The target was a bacterial Trigger factor C-terminal domain-containing protein.

Target sequence: MVEEIYKEFKRKKAEILKQPEVKELSPEKEKEILKEALSQHIERIQPITRAQQQTITQAAQQIKDQPKERQIQLLINLAFEKSVIEAIEVARGLDNPYLVDELHDTLIDELYNKLVEEGKLEKL

Starting nanobody (VHH), numbered sequentially: QVQLAESGGGLVQPGGSLRLSCSASGGFDSLNLMGWYRQAPGKQRELVASINLIPGSLTNYADSVKGRFTISRDNVEKRVYLEMNNLKPEDTAVYYCNAFRGLTEYWGQGTQVTVSS

Structure prediction before any mutation:
């Protein structure tokens, strides 16, 4: 998951840096590019596998009755342990219109923090 | 099998401080989410604080402990800590360490915290 999103991030960053007036990107702009890469990763057309559907069903049952803040923590855990797509599908099924947006924002922050930890991005 | 061990509980006066520690044998590096729950007599177990270990340091606190308690991790010592300051009688409970590896949940045995004069 992280590697696929980082690969797309690098591709998008390279496209912007091809412009002759652009020498470097601010950390804020790099985070925006990461946001776009995450959105593209989520929007790719991929069939949900049977194993993924089983994970979605199991996780939904575990998460549905938890407090909201713990739901986000468990969904973040699921995203990094399994996939972002599985976490998003669980969130969509939890009947909270704000949860998907909140998960998306939290994922961007946690992906950014992970890449900083790995030495691939600079800390803001 | 992950086994969780708590330490640092005890008796303390109101306004005092304690630091709880939780260690994980059998795979700290594989844990994704750790935290602390507490259960007072006759009450349901409630979340106190939790921290995502992977990917980063997303933390969550119960409203009743915000500003007084701090959860942290030490990846070298492979522990999660709960620093409890300005303790009140209502903080009296058995405190349990909790952890996830993927979707599998683990619990410690608990340590007693008593806040009394």
């Amino acid at each position: 998951m992280v590697e696929e999103i980082y690969k797309e991030f690098k591709r998008k960053k390279a496209e912007i840096l091809k412009q002759p007036e652009v020498k470097e990107l601010s950390p804020e702009k790099e985070k925006e590019i990461l946001k776009e890469a995450l959105s593209q990763h989520i929007e790719r057309i991929q069939p949900i596998t049977r194993a993924q559907q089983q994970t979605i069903t199991q996780a939904a049952q575990q998460i549905k009755d938890q407090p909201k803040e713990r739901q986000i923590q468990l969904l973040i855990n699921l995203a990094f342990e399994k996939s972002v797509i599985e976490a998003i599908e669980v969130a969509r099924g939890l009947d909270n219109p704000y949860l998907v947006d909140e998960l998306h924002d939290t994922l961007i922050d946690e992906l950014y923090n992970k890449l900083v930890e790995e030495g691939k991005l600079e800390k803001l | 099998q992950v086994q969780l061990a708590e330490s640092g509980g005890g008796l303390v006066q109101p306004g005092g401080s304690l630091r709880l520690s939780c260690s994980a044998s059998g795979g700290f590096d594989s844990l994704n989410l750790m935290g602390w729950y507490r259960q007072a007599p006759g009450k349901q177990r409630e979340l106190v604080a939790s921290i995502n270990l992977i990917p980063g340091s997303l933390t969550n606190y119960a409203d009743s402990v915000k500003g007084r308690f701090t959860i942290s991790r030490d990846n070298v010592e492979k522990r999660v800590y709960l620093e409890m300051n300005n303790l009140k009688p209502e903080d009296t409970a058995v405190y349990y360490c909790n952890a996830f590896r993927g979707l599998t949940e683990y619990w410690g045995q608990g340590t007693q915290v008593t806040v009394s004069s």

Every structure and effect reported here came from computed predictions of the interface, not from measurement.

The first candidate, L33N in the binder's CDR1, ranked level with the starting design. Leucine had rested against target Q73 and L74, whereas asparagine hydrogen-bonded to target N77. Elsewhere, binder N52 reached target E110, but binder S50 lost its hydrogen bonds to target Q73. The gains and losses may have cancelled, and the starting design remained the incumbent.

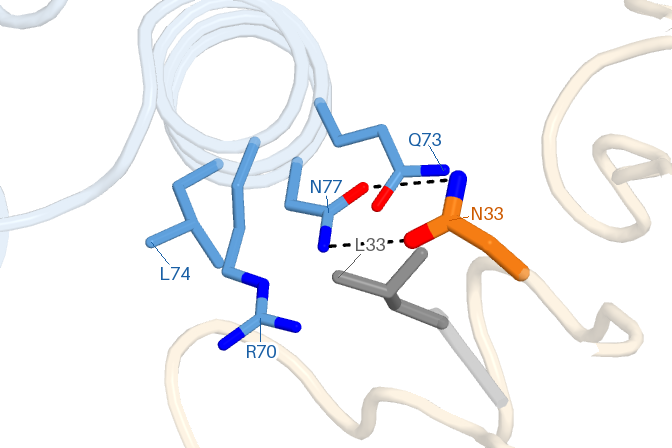
L33N is shown with the old side chain in gray, the new one in orange, and target R70, Q73, L74 and N77 in blue. Only one of the repeated predictions is pictured each time, with dashes for its possible hydrogen bonds; only those that persist from model to model count as bonds in the text.

L33F/T59H/E105I scored below the incumbent. It put a rigid ring where leucine had met target Q73 and L74, and replaced binder T59 and E105, which had only grazed target Q73 and R70, respectively. The complex could not be modelled reliably, so the loss could not be traced to any one substitution.

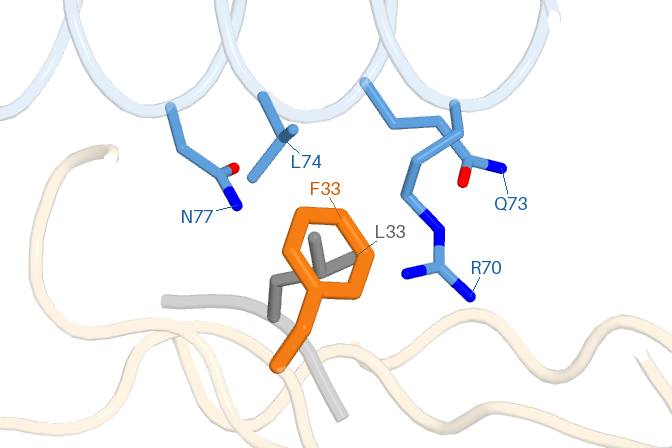
L33F is shown with target R70, Q73, L74 and N77.

S50N, in CDR2, was expected to be a weaker binder. The serine had hydrogen-bonded to target Q73. Asparagine can form such bonds too, but its larger amide may not have fitted the space suited to a hydroxyl. No dependable structure was available to check this.

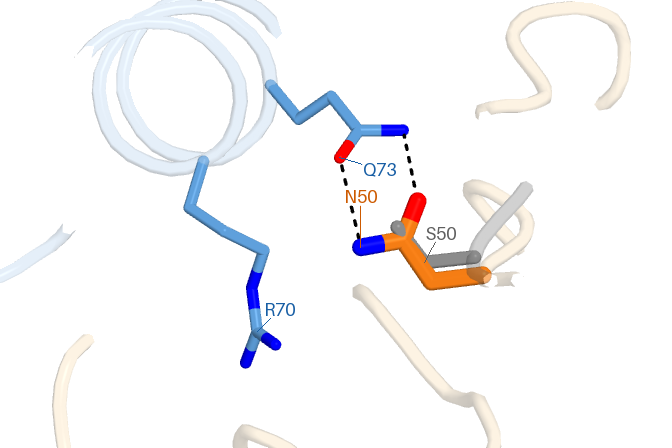
S50N is shown beside target R70 and Q73.

L33F/L58F/F100W ranked worse than the incumbent. Binder L33 had lain against target Q73 and L74, binder L58 against target Q73 and T106, and binder F100 against target L74. Enlarging all three side chains may have crowded this helical surface, although the candidate's placement was too uncertain to show it.

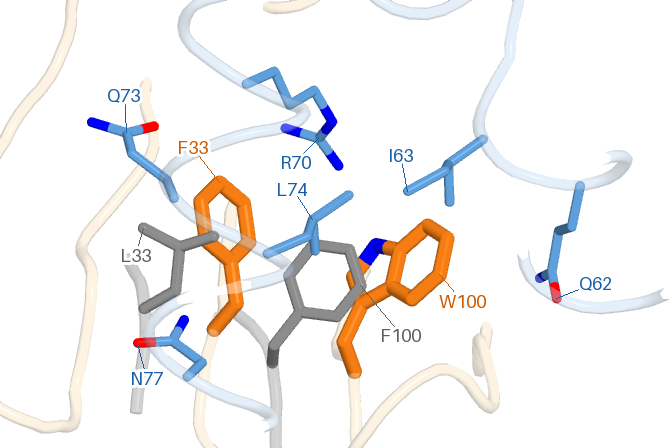
F100W and L33F are shown with target Q62, I63, R70, Q73, L74 and N77.

I51N/G102N/L103S brought a large predicted loss. In CDR3, G102 had made a backbone hydrogen bond to target N77, and L103 had covered target Q58 and A59. Binder I51 had been marginal to the interface. No clear binding mode emerged, leaving the loss of glycine's flexibility and the removal of nonpolar side chains as possible causes.

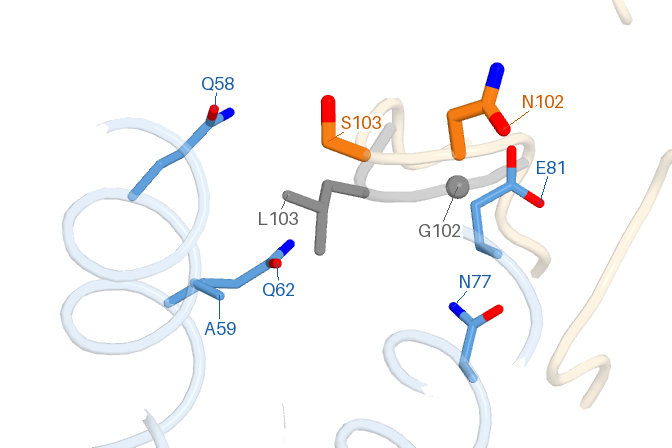
L103S and G102N are overlaid on the earlier design's pose, with target Q58, A59, Q62, N77 and E81.

P55H/L58T/F100Q scored far below the incumbent. Binder P55 had sat against target I76, F80 and E110, while binder L58 and F100 had supplied packing around target Q73 and L74. Making all three more polar plausibly weakened that packing, but the new contacts could not be established.

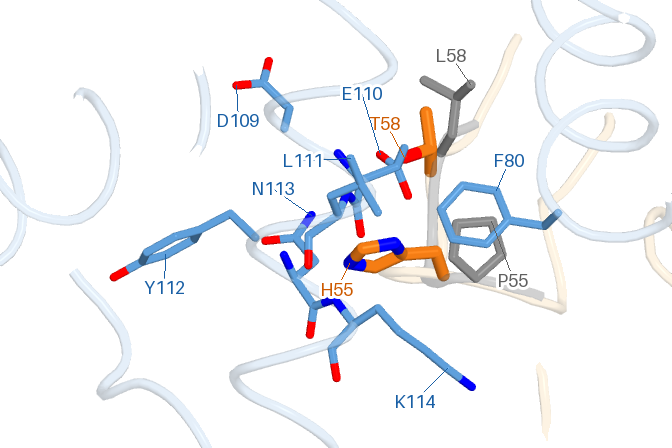
P55H and L58T are overlaid on the earlier design's pose, with target F80 and D109 through K114.

F100I, in CDR3, left the ranking essentially unchanged, and the incumbent stayed. Phenylalanine had packed against target L74, while isoleucine only brushed target Q62, R70, L74 and N77. An aromatic ring thus seemed dispensable here, at least with a hydrophobic replacement.

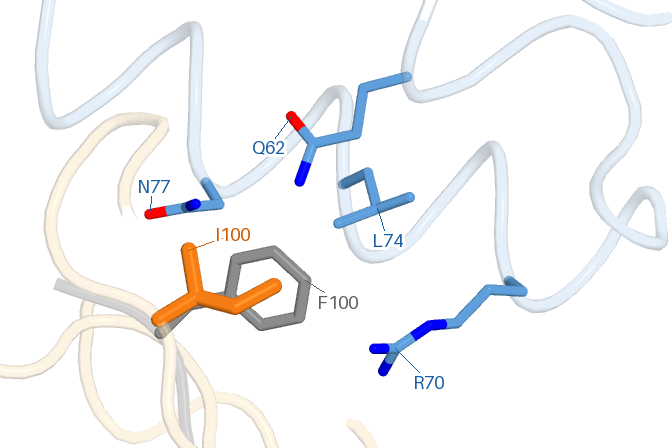
F100I is shown among target Q62, R70, L74 and N77.

L53R, in CDR2, produced a predicted gain and became the incumbent. Leucine had made no consistent contact, whereas arginine just reached target E81, whose negative charge may have attracted it. Binder N52 gained a hydrogen bond to target N77, and binder I54 and L103 settled against target F80 and I63, respectively. Meanwhile, the backbone hydrogen bonds from binder G102 and L103 disappeared. The benefit could have come from this rearrangement as much as from the added charge.

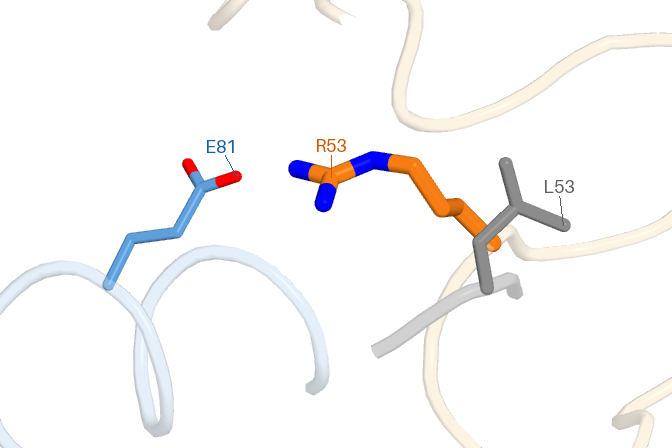
L53R is shown with target E81.

P55S/F100W/E105D, made on the L53R incumbent, ranked far worse. Binder F100 had been packed against target L74, while binder P55 had lightly touched target E110 and E117, and binder E105 had skimmed target Q66 and R70. Without a trustworthy model of the new complex, the contacts could not explain the drop.

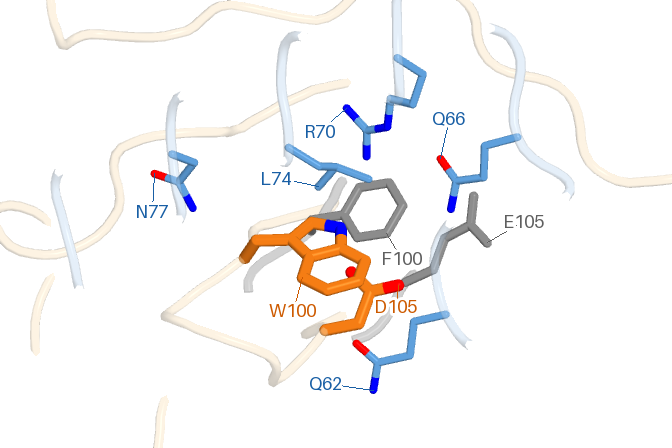
F100W and E105D are shown with target Q62, Q66, R70, L74 and N77.

F100W alone was expected to be a much weaker binder. Tryptophan kept the contact with target L74 and extended to target Q62, which binder L103 stopped packing against. The backbone of binder G102 gained hydrogen bonds to target N77 and E81, but binder N52 and N32 lost theirs to those same residues. In this background, the larger ring appeared to shift CDR3 at the expense of the other loops.

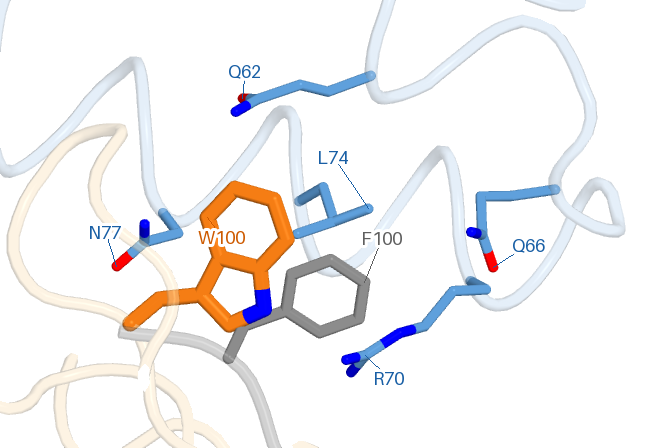
F100W is shown among target Q62, Q66, R70, L74 and N77.

N32E, in CDR1, gave a large predicted loss. The asparagine had hydrogen-bonded to target E81 and engaged target N77 through both packing and a backbone hydrogen bond. Glutamate lacks the amide's hydrogen-bond donor and would bring a negative charge close to target E81. Repulsion was a reasonable inference, though the candidate could not be placed with confidence.

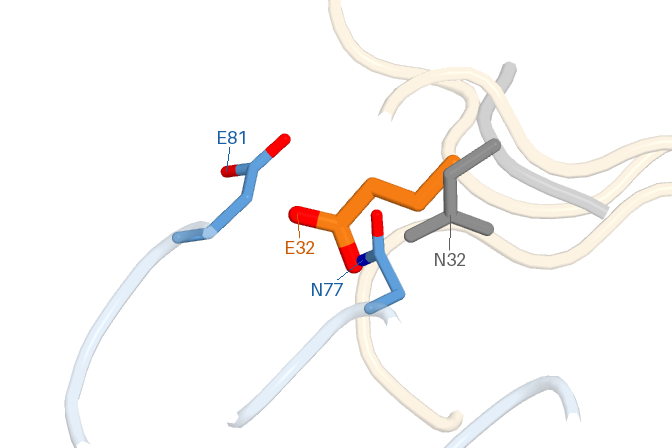
N32E is shown beside target N77 and E81.

L103G scored far below the incumbent. This CDR3 leucine had nestled against target A59, Q62 and I63, and no reliable complex was predicted without it. Glycine offers no side chain for packing and can loosen a loop, and either effect could have contributed.

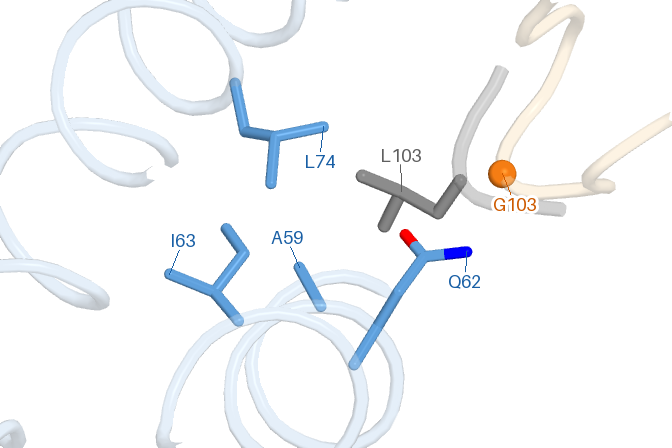
L103G is shown with target A59, Q62, I63 and L74.

N98D, in CDR3, ranked better and was carried forward with L53R. The asparagine's hydrogen bond to target R70 became a salt bridge from aspartate. Binder E105 also formed a salt bridge with that arginine, while framework Y37 ceased to pack against it. Aspartate is nearly the same size as asparagine, so it probably added a complementary charge without needing more room.

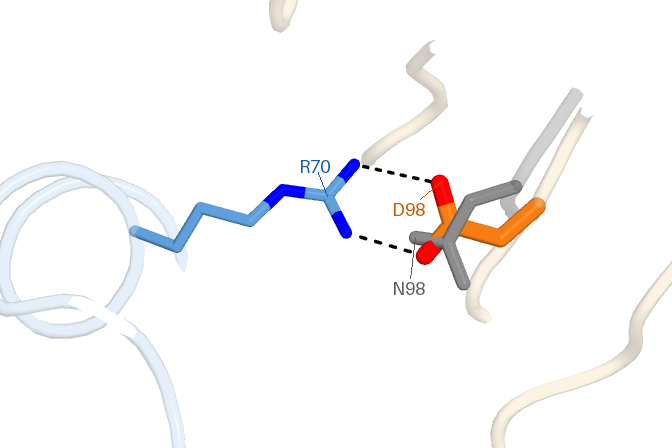
N98D is shown with target R70.

P55S/G56S/F100W scored above the L53R/N98D incumbent and replaced it. Where proline had only grazed target E110, binder S55 hydrogen-bonded to it, as did the unchanged binder S57. Position 56 went from a faint contact with target E110 to no consistent contact. Binder W100 kept phenylalanine's packing against target Q66 and L74 but not against target R70, which binder Y37 met again. Binder S50 and N52 lost hydrogen bonds to target Q73.

Hydroxyls suit a carboxylate, so the bonds to target E110 may have helped, but no substitution could be credited individually. F100W had been a large predicted loss both alone and with P55S/E105D, in each case before N98D. Its effect may have depended on its neighbours, or its cost may have been outweighed here.

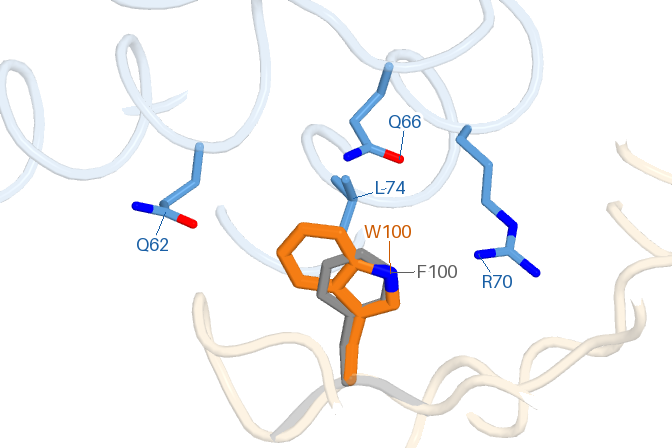
F100W is shown with target Q62, Q66, R70 and L74.

L103G, repeated on this new incumbent, ranked far worse. The leucine had now been lying against target Q58 and A59, and its removal again left the binding mode unresolved. The same result in two backgrounds suggested that this side chain helped anchor CDR3.

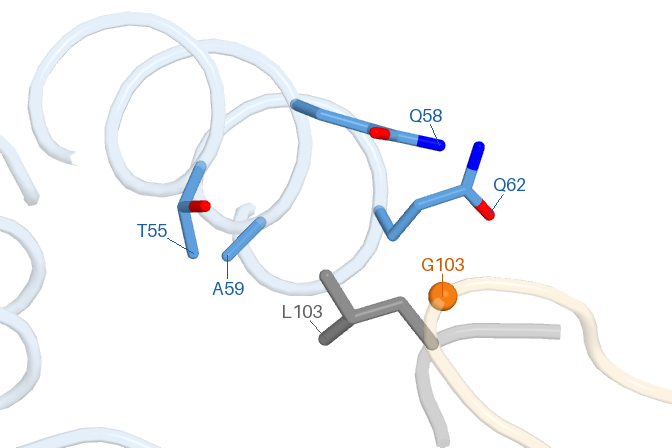
L103G is shown with target T55, Q58, A59 and Q62.

The best design overall was L53R/P55S/G56S/N98D/F100W. It ranked far better than the starting nanobody, and its interface was predicted with moderate confidence.

Final sequence: QVQLAESGGGLVQPGGSLRLSCSASGGFDSLNLMGWYRQAPGKQRELVASINRISSSLTNYADSVKGRFTISRDNVEKRVYLEMNNLKPEDTAVYYCDAWRGLTEYWGQGTQVTVSS

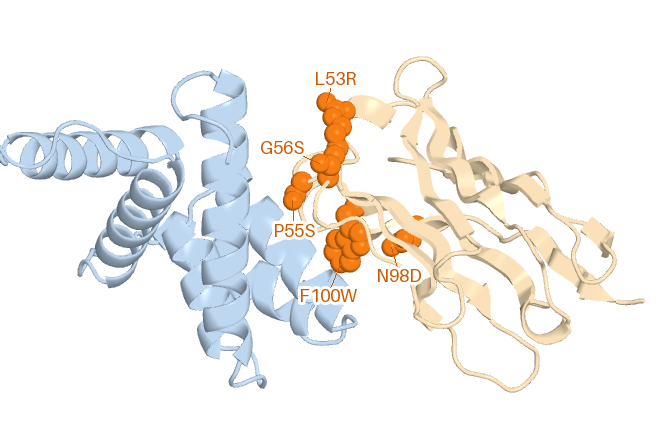
The whole final complex is shown with the target in pale blue, the binder in pale orange, and the side chains that differ from the start as orange spheres.

Overall, the predictions favored a binder that complemented the target's charged residues. Target R70 was best served by an aspartate at binder position 98. Target E81 was matched by a neutral hydrogen-bond donor at position 32, with an arginine nearby at 53. Target E110 accepted small hydroxyl side chains at positions 55 and 57, although their contribution was never isolated. Binder N52 and the backbone of binder L58 added hydrogen bonds to target N77 and Q73, respectively.

The favored designs also kept nonpolar packing, above all from binder L103 against target Q58 and A59, along with binder I54 against target F80 and a hydrophobic residue at position 100 near target L74. Position 33 tolerated either leucine or asparagine. The predictions argued against glycine at 103, glutamate at 32 and asparagine at 50, and against making several packing residues bulkier or more polar at once. Tryptophan at 100 was favored only in the company of the other final substitutions.